User: What surface does this nanobody have to cover on its target, thrombospondin type 1 domain containing 4?

Model: A patch of strands and adjoining loops that mixes aromatic, aliphatic and polar side chains. All structures and outcomes here are computed predictions, untested by experiment.

User: Here is the target: LPVILLLLLGCDDYLGSDKVMDKCGVCGGDNSTCRLVSGLFRHSLTKVGYHKIVEIPEGATKINVTEMVKSKNYLALRSRSGRSIINGNWAIDRPGKYEGGGTMFTYRRPNEISSTAGESFLAEGPTNEILDVYMIFQQPNPGVHYEYLLPSETHTRQEPNHSSRPL

And the starting nanobody: QVKLQESGGGLVQPGESLTLSCAVSVRSFSKILLGWYRQAPGKQREMVASILRDGPTGYLDSVKGRFTVSRDNTKNTVKLQMNSLKPEDTAIYYCNAAEGRGYGEYDYWGQGTQVTVSS

Predicted structure:
Amino acid sequence: LPVILLLLLGCDDYLGSDKVMDKCGVCGGDNSTCRLVSGLFRHSLTKVGYHKIVEIPEGATKINVTEMVKSKNYLALRSRSGRSIINGNWAIDRPGKYEGGGTMFTYRRPNEISSTAGESFLAEGPTNEILDVYMIFQQPNPGVHYEYLLPSETHTRQEPNHSSRPL
Amino acid sequence: QVKLQESGGGLVQPGESLTLSCAVSVRSFSKILLGWYRQAPGKQREMVASILRDGPTGYLDSVKGRFTVSRDNTKNTVKLQMNSLKPEDTAIYYCNAAEGRGYGEYDYWGQGTQVTVSS
Repeated sequence: LPVILLLLLGCDDYLGSDKVMDKCGVCGGDNSTCRLVSGLFRHSLTKVGYHKIVEIPEGATKINVTEMVKSKNYLALRSRSGRSIINGNWAIDRPGKYEGGGTMFTYRRPNEISSTAGESFLAEGPTNEILDVYMIFQQPNPGVHYEYLLPSETHTRQEPNHSSRPL
Repeated sequence: QVKLQESGGGLVQPGESLTLSCAVSVRSFSKILLGWYRQAPGKQREMVASILRDGPTGYLDSVKGRFTVSRDNTKNTVKLQMNSLKPEDTAIYYCNAAEGRGYGEYDYWGQGTQVTVSS
């Protein structure tokens, strides 16, 4: 116990382990249990109001939705059930943390006078339902980048074993 | 059951100003998007100005700095102050309201008011 008490716990809860979380949240993993989904919403819009950007599926992690440059447009987030999480009812919520879809979203809107940074929302996930991302359009769309991780279709166990799926 | 009535259009000379007003008959005025669109003869309707529930505004680039949109939640009105008018601003101007519930497609339009800027 004395030597063990001087060591840091690894992500696998073993003292002295050098394992770290991979990008998919797997301790000691090789980044094979998830895949990156990303896109850029650049559609030319003409009607003021809410326009869907992307649907974030259930199970998504490491969610990042970011407007490319500052504008008078705003991002909005709604659960598939219809509950507004961020920027509903034509109102603009304060930057901060908002619970939705089984995770916590951090909503940022840079307010420095000289800043050109767009707004964003970030969440660790995993989501427990489909979430709908909208733009509240008022000005030409400068582009919105989105990305998230999804579990891969390949079965992966904690122990090294690459056996095929049962039939 | 949203009704919109525009007023304040007319004939003016270049460089003059007009104020358009839209009276909005709704149950929850503070919960709707309001905006102004215009349509010149032979052209598509275009957004001129919009104002969100809590005050953020948007403008067509060609009118930015000359036009100002505002809303009065106590009088249920939205206004468009148009300064430094140019002949190319000649159009029918429409008030528009959209309900935020469900992020829906429920748009309401006024009948329009003519603005003519003579040369």

Numbering runs sequentially along each chain, with no antibody scheme. Does p.Ile51Val + p.Gly58Arg push the binder's predicted affinity up or down?

Model: Down, in the model. Both mutations lie in CDR2, one trimming a methyl group and the other adding a long, positive side chain. Neither the start nor this variant has a reliable pose, so contacts cannot explain the result. The start remains the working design.

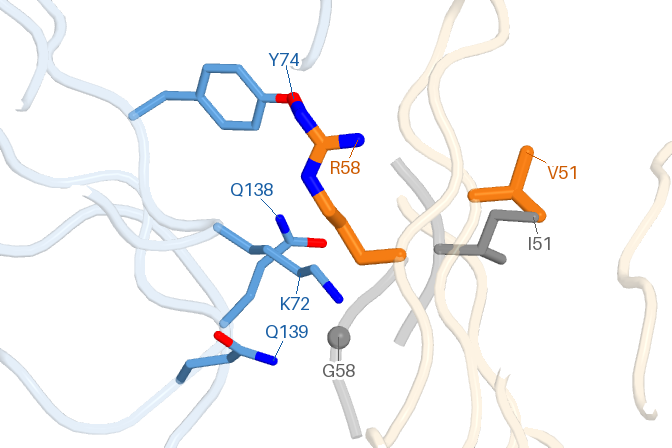
Binder mutations p.Ile51Val + p.Gly58Arg with target Lys72, Tyr74, Gln138 and Gln139, showing old side chains in gray, new ones in orange and target residues in blue. Throughout, dashed lines are the polar contacts of just the one model drawn; the discussion ignores those that don't recur across predictions.

User: Tell me plainly whether p.Leu33Asp helps or harms predicted binding.

Model: It is predicted to harm it. This CDR1 position goes from hydrophobic to charged, but there is still no trustworthy pose to show why that matters. The mutation is dropped.

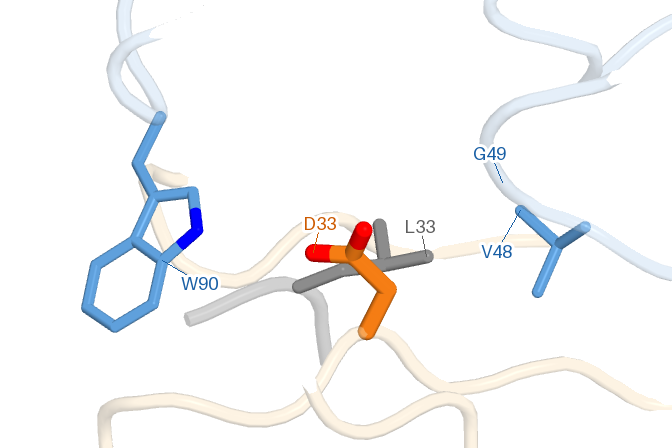
Mutation p.Leu33Asp with target Val48, Gly49 and Trp90.

User: Does p.Pro56Asp sacrifice predicted binding strength?

Model: No, predicted strength improves, and a well-defined pose appears. In CDR2, the binder's new Asp56 forms a salt bridge with target Lys72, hydrogen-bonds to target Tyr74 and Gln138, and rests against that tyrosine. Proline offers neither the charge nor the side-chain hydrogen bonds, which plausibly explains the gain. This becomes the working design.

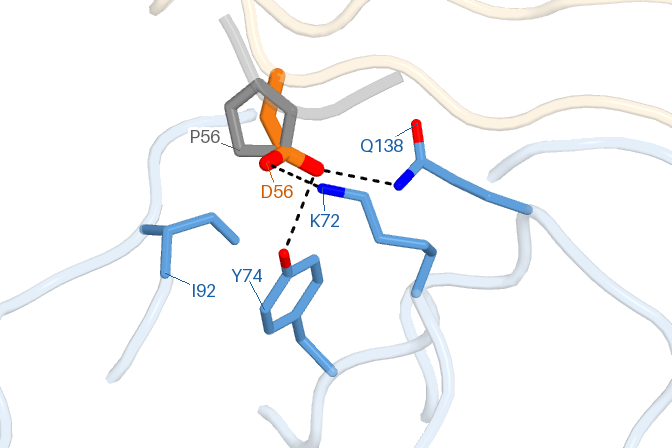
Mutation p.Pro56Asp with target Lys72, Tyr74, Ile92 and Gln138.

User: Would p.Leu52Phe be a gain or a loss for modelled binding?

Model: A predicted loss. The binder's Leu52, in CDR2, nestles against target Ile92, Ile136 and Gln138. With phenylalanine the pose becomes uncertain, perhaps because a rigid ring fits poorly where a branched chain sat. Leucine stays.

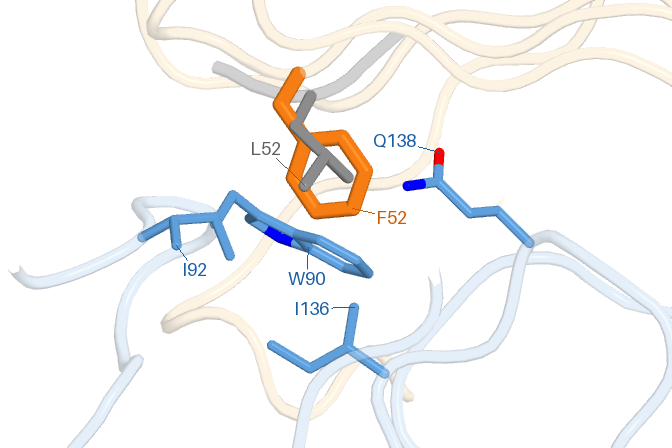
Mutation p.Leu52Phe with target Trp90, Ile92, Ile136 and Gln138.

User: Sort p.Asp107Trp into one of three predicted bins: stronger binder, weaker binder, or no change.

Model: Weaker binder, by prediction. Asp107 in the binder's CDR3 lies against target Lys47 and forms a salt bridge with it. Tryptophan gives up that charge pairing and adds bulk, either of which could be why no clear pose remains. Aspartate is retained.

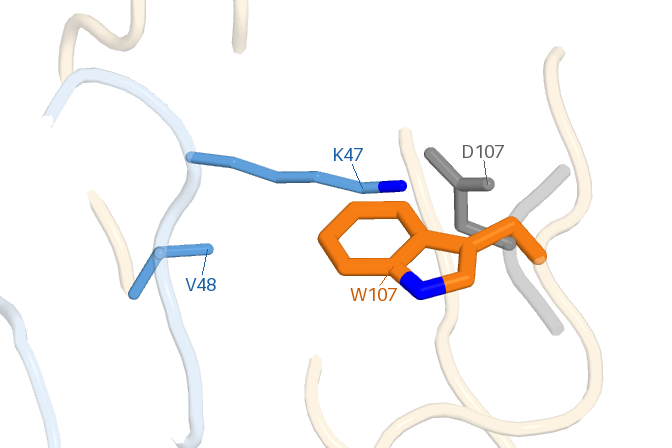
Mutation p.Asp107Trp with target Lys47 and Val48.

User: What happens to predicted binding in the p.Ala98Phe + p.Glu99Trp variant?

Model: It likely falls sharply. Both original CDR3 residues only graze target Trp90, and the variant cannot be placed reliably. Two large rings may crowd this spot, though their effects cannot be separated. Neither is kept.

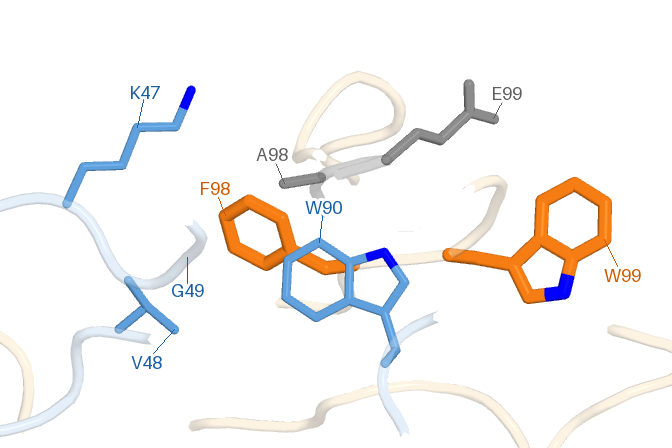
Mutations p.Ala98Phe + p.Glu99Trp with target Lys47, Val48, Gly49 and Trp90.

User: What is your opinion of p.Gly58Asn: predicted affinity up or down?

Model: Down, the model says. The binder's Gly58 just brushes target Gln138, and with asparagine the pose is no longer dependable. So light a contact explains little, although this part of CDR2 may need glycine's small size or backbone freedom. Glycine stays.

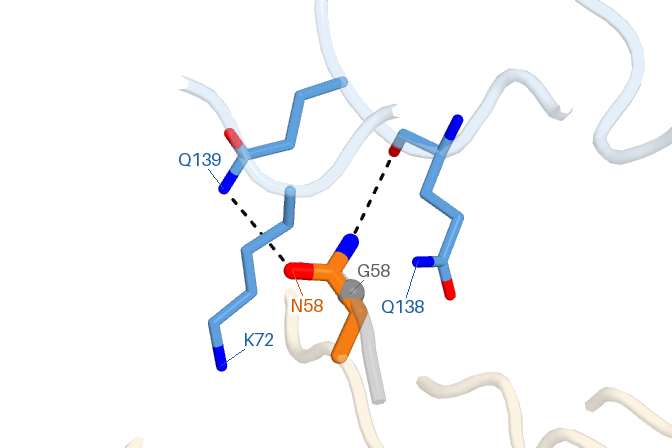
Mutation p.Gly58Asn with target Lys72, Gln138 and Gln139.

User: Is p.Leu33Ala + p.Leu52Lys expected to help or harm binding?

Model: It is expected to harm it badly. In the working design, binder Leu33 leans on target Val48 and Trp90, and binder Leu52 on target Ile92, Ile136 and Gln138. The variant has no convincing pose. A charge beside two isoleucines could be costly, but this pair alone cannot assign the blame. It is discarded.

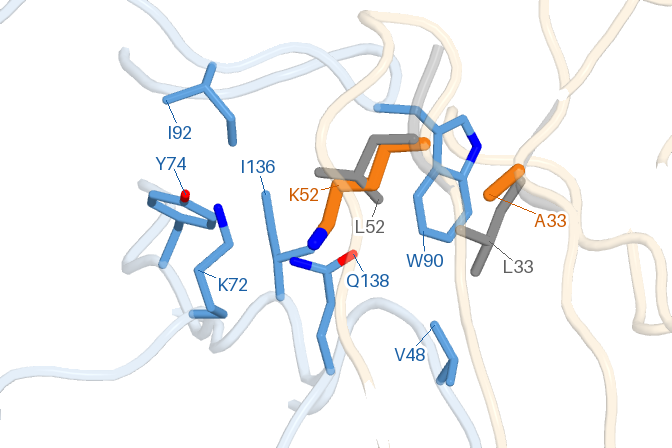
Mutations p.Leu33Ala + p.Leu52Lys, laid onto the earlier design's pose, with target Val48, Trp90, Ile92, Ile136 and Gln138.

User: Does p.Ser50Arg + p.Tyr103Asn give up any predicted strength?

Model: Yes, a great deal in the model. The binder's Ser50, in CDR2, touches target Val48 and hydrogen-bonds to Gln138, while its Tyr103, in CDR3, lies against target Arg78 and Tyr134. No reliable pose survives. Arginine may be too long for serine's place, asparagine may offer too little packing surface, or both. Neither carries forward.

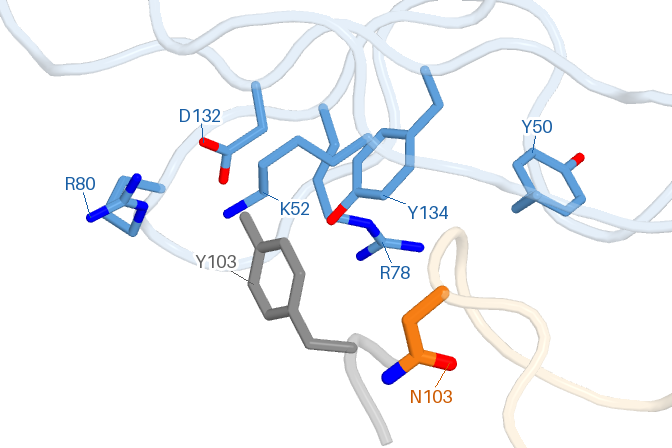
Mutation p.Tyr103Asn with target Tyr50, Arg78, Arg80 and Tyr134.

User: Would p.Tyr103Leu be a predicted gain or loss?

Model: Neither, as predicted binding is about the same. Leucine keeps tyrosine's contacts with target Arg78 and Tyr134 and adds target Tyr50. An aromatic ring therefore seems dispensable at this binder position, but with no clear advantage the working design keeps Tyr103.

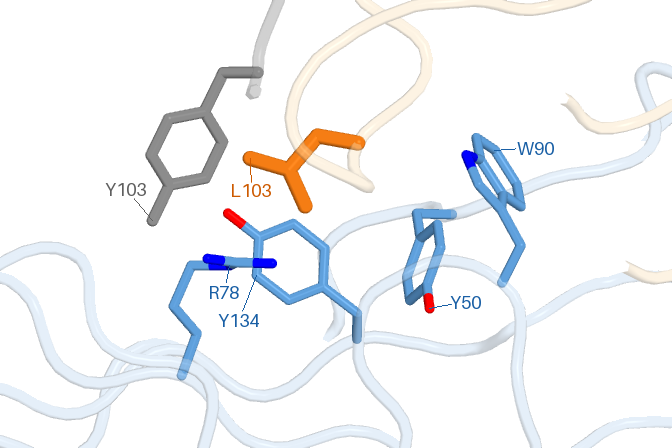
Mutation p.Tyr103Leu, with the old binder laid onto the new pose, beside target Tyr50, Arg78, Trp90 and Tyr134.

User: Which predicted bin takes p.Lys31Asn + p.Ile32Met: stronger, weaker or unchanged?

Model: Stronger, as computed. Both CDR1 positions only skim target Trp90 before and after, with Asn31 now also brushing target Asn89. Elsewhere, the backbones of binder Ala98 and Glu99 gain hydrogen bonds to Trp90, while binder Asp54 loses one to the backbone of target Ile92. The benefit may be indirect, through the way the loops settle, and neither mutation can be singled out. Both join the working design.

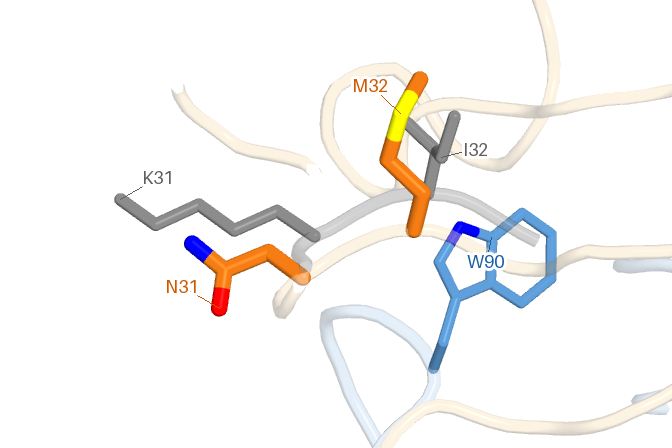
Mutations p.Lys31Asn + p.Ile32Met with target Trp90.

User: What does the model expect of binding with p.Leu33Ala alone?

Model: It likely rises substantially. Alanine gives up leucine's contact with target Val48 but keeps the one with Trp90. Binder Leu52 now reaches Trp90 too, while binder Arg53 loses contact with target Ala91. The smaller side chain may let the tryptophan sit more snugly against the binder. This also casts suspicion on p.Leu52Lys in the earlier pair, although the neighboring CDR1 residues have since changed. Ala33 is adopted.

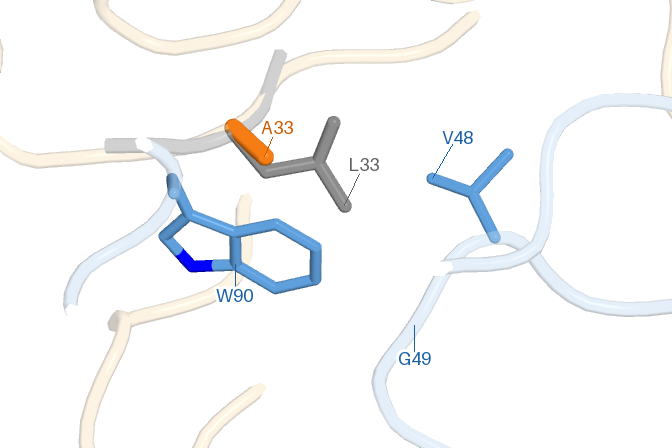
Mutation p.Leu33Ala with target Val48, Gly49 and Trp90.

User: Does p.Ala33Val + p.Asp56Asn move predicted affinity up or down?

Model: Far down, in the prediction. Valine still touches target Trp90, and asparagine keeps the hydrogen bonds to target Tyr74 and Gln138, but the salt bridge to target Lys72 disappears. Backbone hydrogen bonds from binder Gly58 to Gln138 and from binder Ala98 to Trp90 also go. Lost charge and added bulk are both plausible causes, so neither takes sole blame. The working design stands.

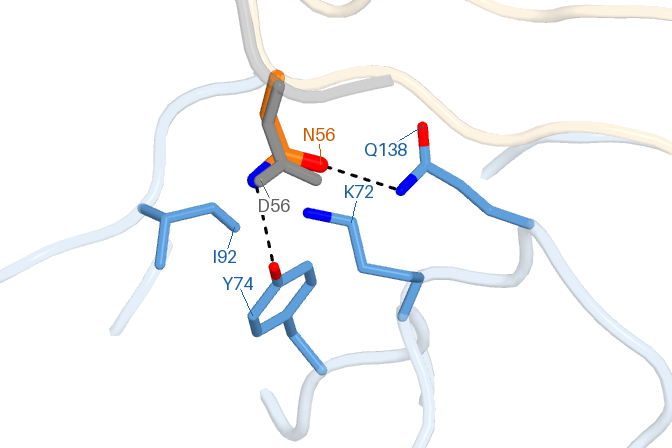
Mutation p.Asp56Asn with target Lys72, Tyr74, Ile92 and Gln138.

User: Plainly, does p.Ala98Leu + p.Gly100Met help or harm modelled binding?

Model: It helps, by prediction. In CDR3, Leu98 packs against target Val48 and Trp90, where alanine touched Trp90 and made a backbone hydrogen bond to it. Met100 lies against target Tyr50 and Trp90, where glycine merely grazed Asn89 and Trp90. Binder Tyr103 trades target Tyr134 for Ser81 and Gly82, hydrogen-bonding to the serine's backbone. The added hydrophobic contact seems to outweigh the lost backbone bonds from binder positions 98 and 99, and flexible chains may fit better than the rings tried earlier. The pair shares the credit and is carried forward.

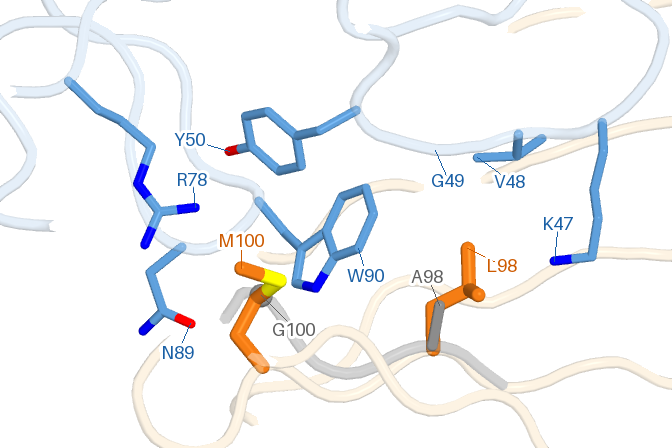
Mutations p.Ala98Leu + p.Gly100Met with target Val48, Tyr50, Asn89 and Trp90.

User: Is predicted strength sacrificed with p.Gly58Ala + p.Glu105Ile?

Model: Yes, predicted strength drops. Ala58 touches target Lys72 and Gln138 but lacks glycine's backbone hydrogen bond to Gln138. In CDR3, Ile105 contacts target Tyr50 and Trp90 but cannot make glutamate's hydrogen bond to the Tyr50 backbone. The binder's framework Tyr37 also parts from target Lys47. New packing apparently fails to repay these losses, though each mutation's share is unknown. Both are rejected.

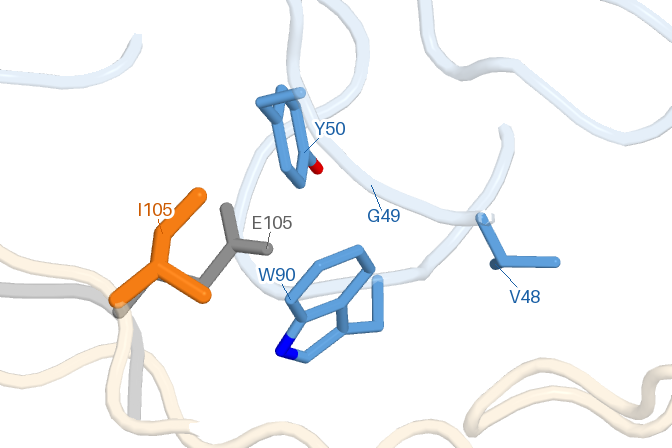
Mutation p.Glu105Ile with target Val48, Gly49, Tyr50 and Trp90.

User: Which design is best overall?

Model: The one carrying p.Lys31Asn + p.Ile32Met + p.Leu33Ala + p.Pro56Asp + p.Ala98Leu + p.Gly100Met. It is predicted to bind far better than the start, with a confidently modelled interface.

Its sequence is: QVKLQESGGGLVQPGESLTLSCAVSVRSFSNMALGWYRQAPGKQREMVASILRDGDTGYLDSVKGRFTVSRDNTKNTVKLQMNSLKPEDTAIYYCNALEMRGYGEYDYWGQGTQVTVSS

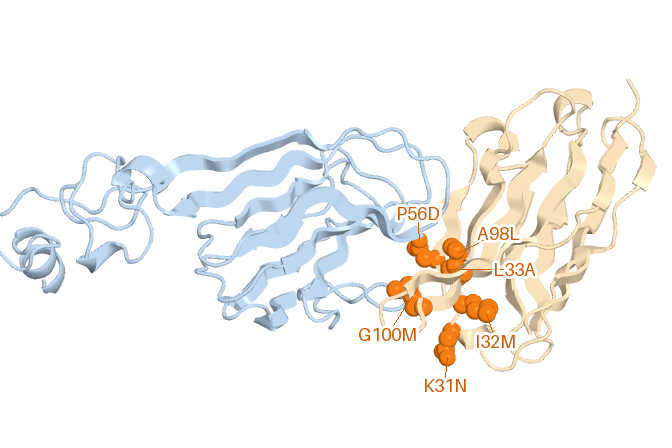
The whole final complex, with the target pale blue, the binder pale orange and side chains that differ from the start as orange spheres.

User: What does this target want from a binder?

Model: The predictions favor surrounding the target's loop residue Trp90 with well-fitted hydrophobic side chains: a small alanine at binder position 33, leucine at 52, and the Leu98 and Met100 pair. Leu52 also covers target Ile92 and Ile136.

They favor acidic residues opposite the target's lysines, with binder Asp56 meeting Lys72 and binder Asp107 meeting Lys47. Hydrogen bonds complete the modelled interface: binder Ser50, Asp56 and the Gly58 backbone engage target Gln138, and binder Glu105 engages the target's Tyr50 backbone. Binder position 103 tolerates tyrosine or leucine.

They disfavor aspartate or extra bulk at binder position 33, a ring or probably a charge at 52, paired aromatics at 98 and 99, and replacing Gly58 or either lysine-facing aspartate. Cautions drawn from paired mutations are the least certain.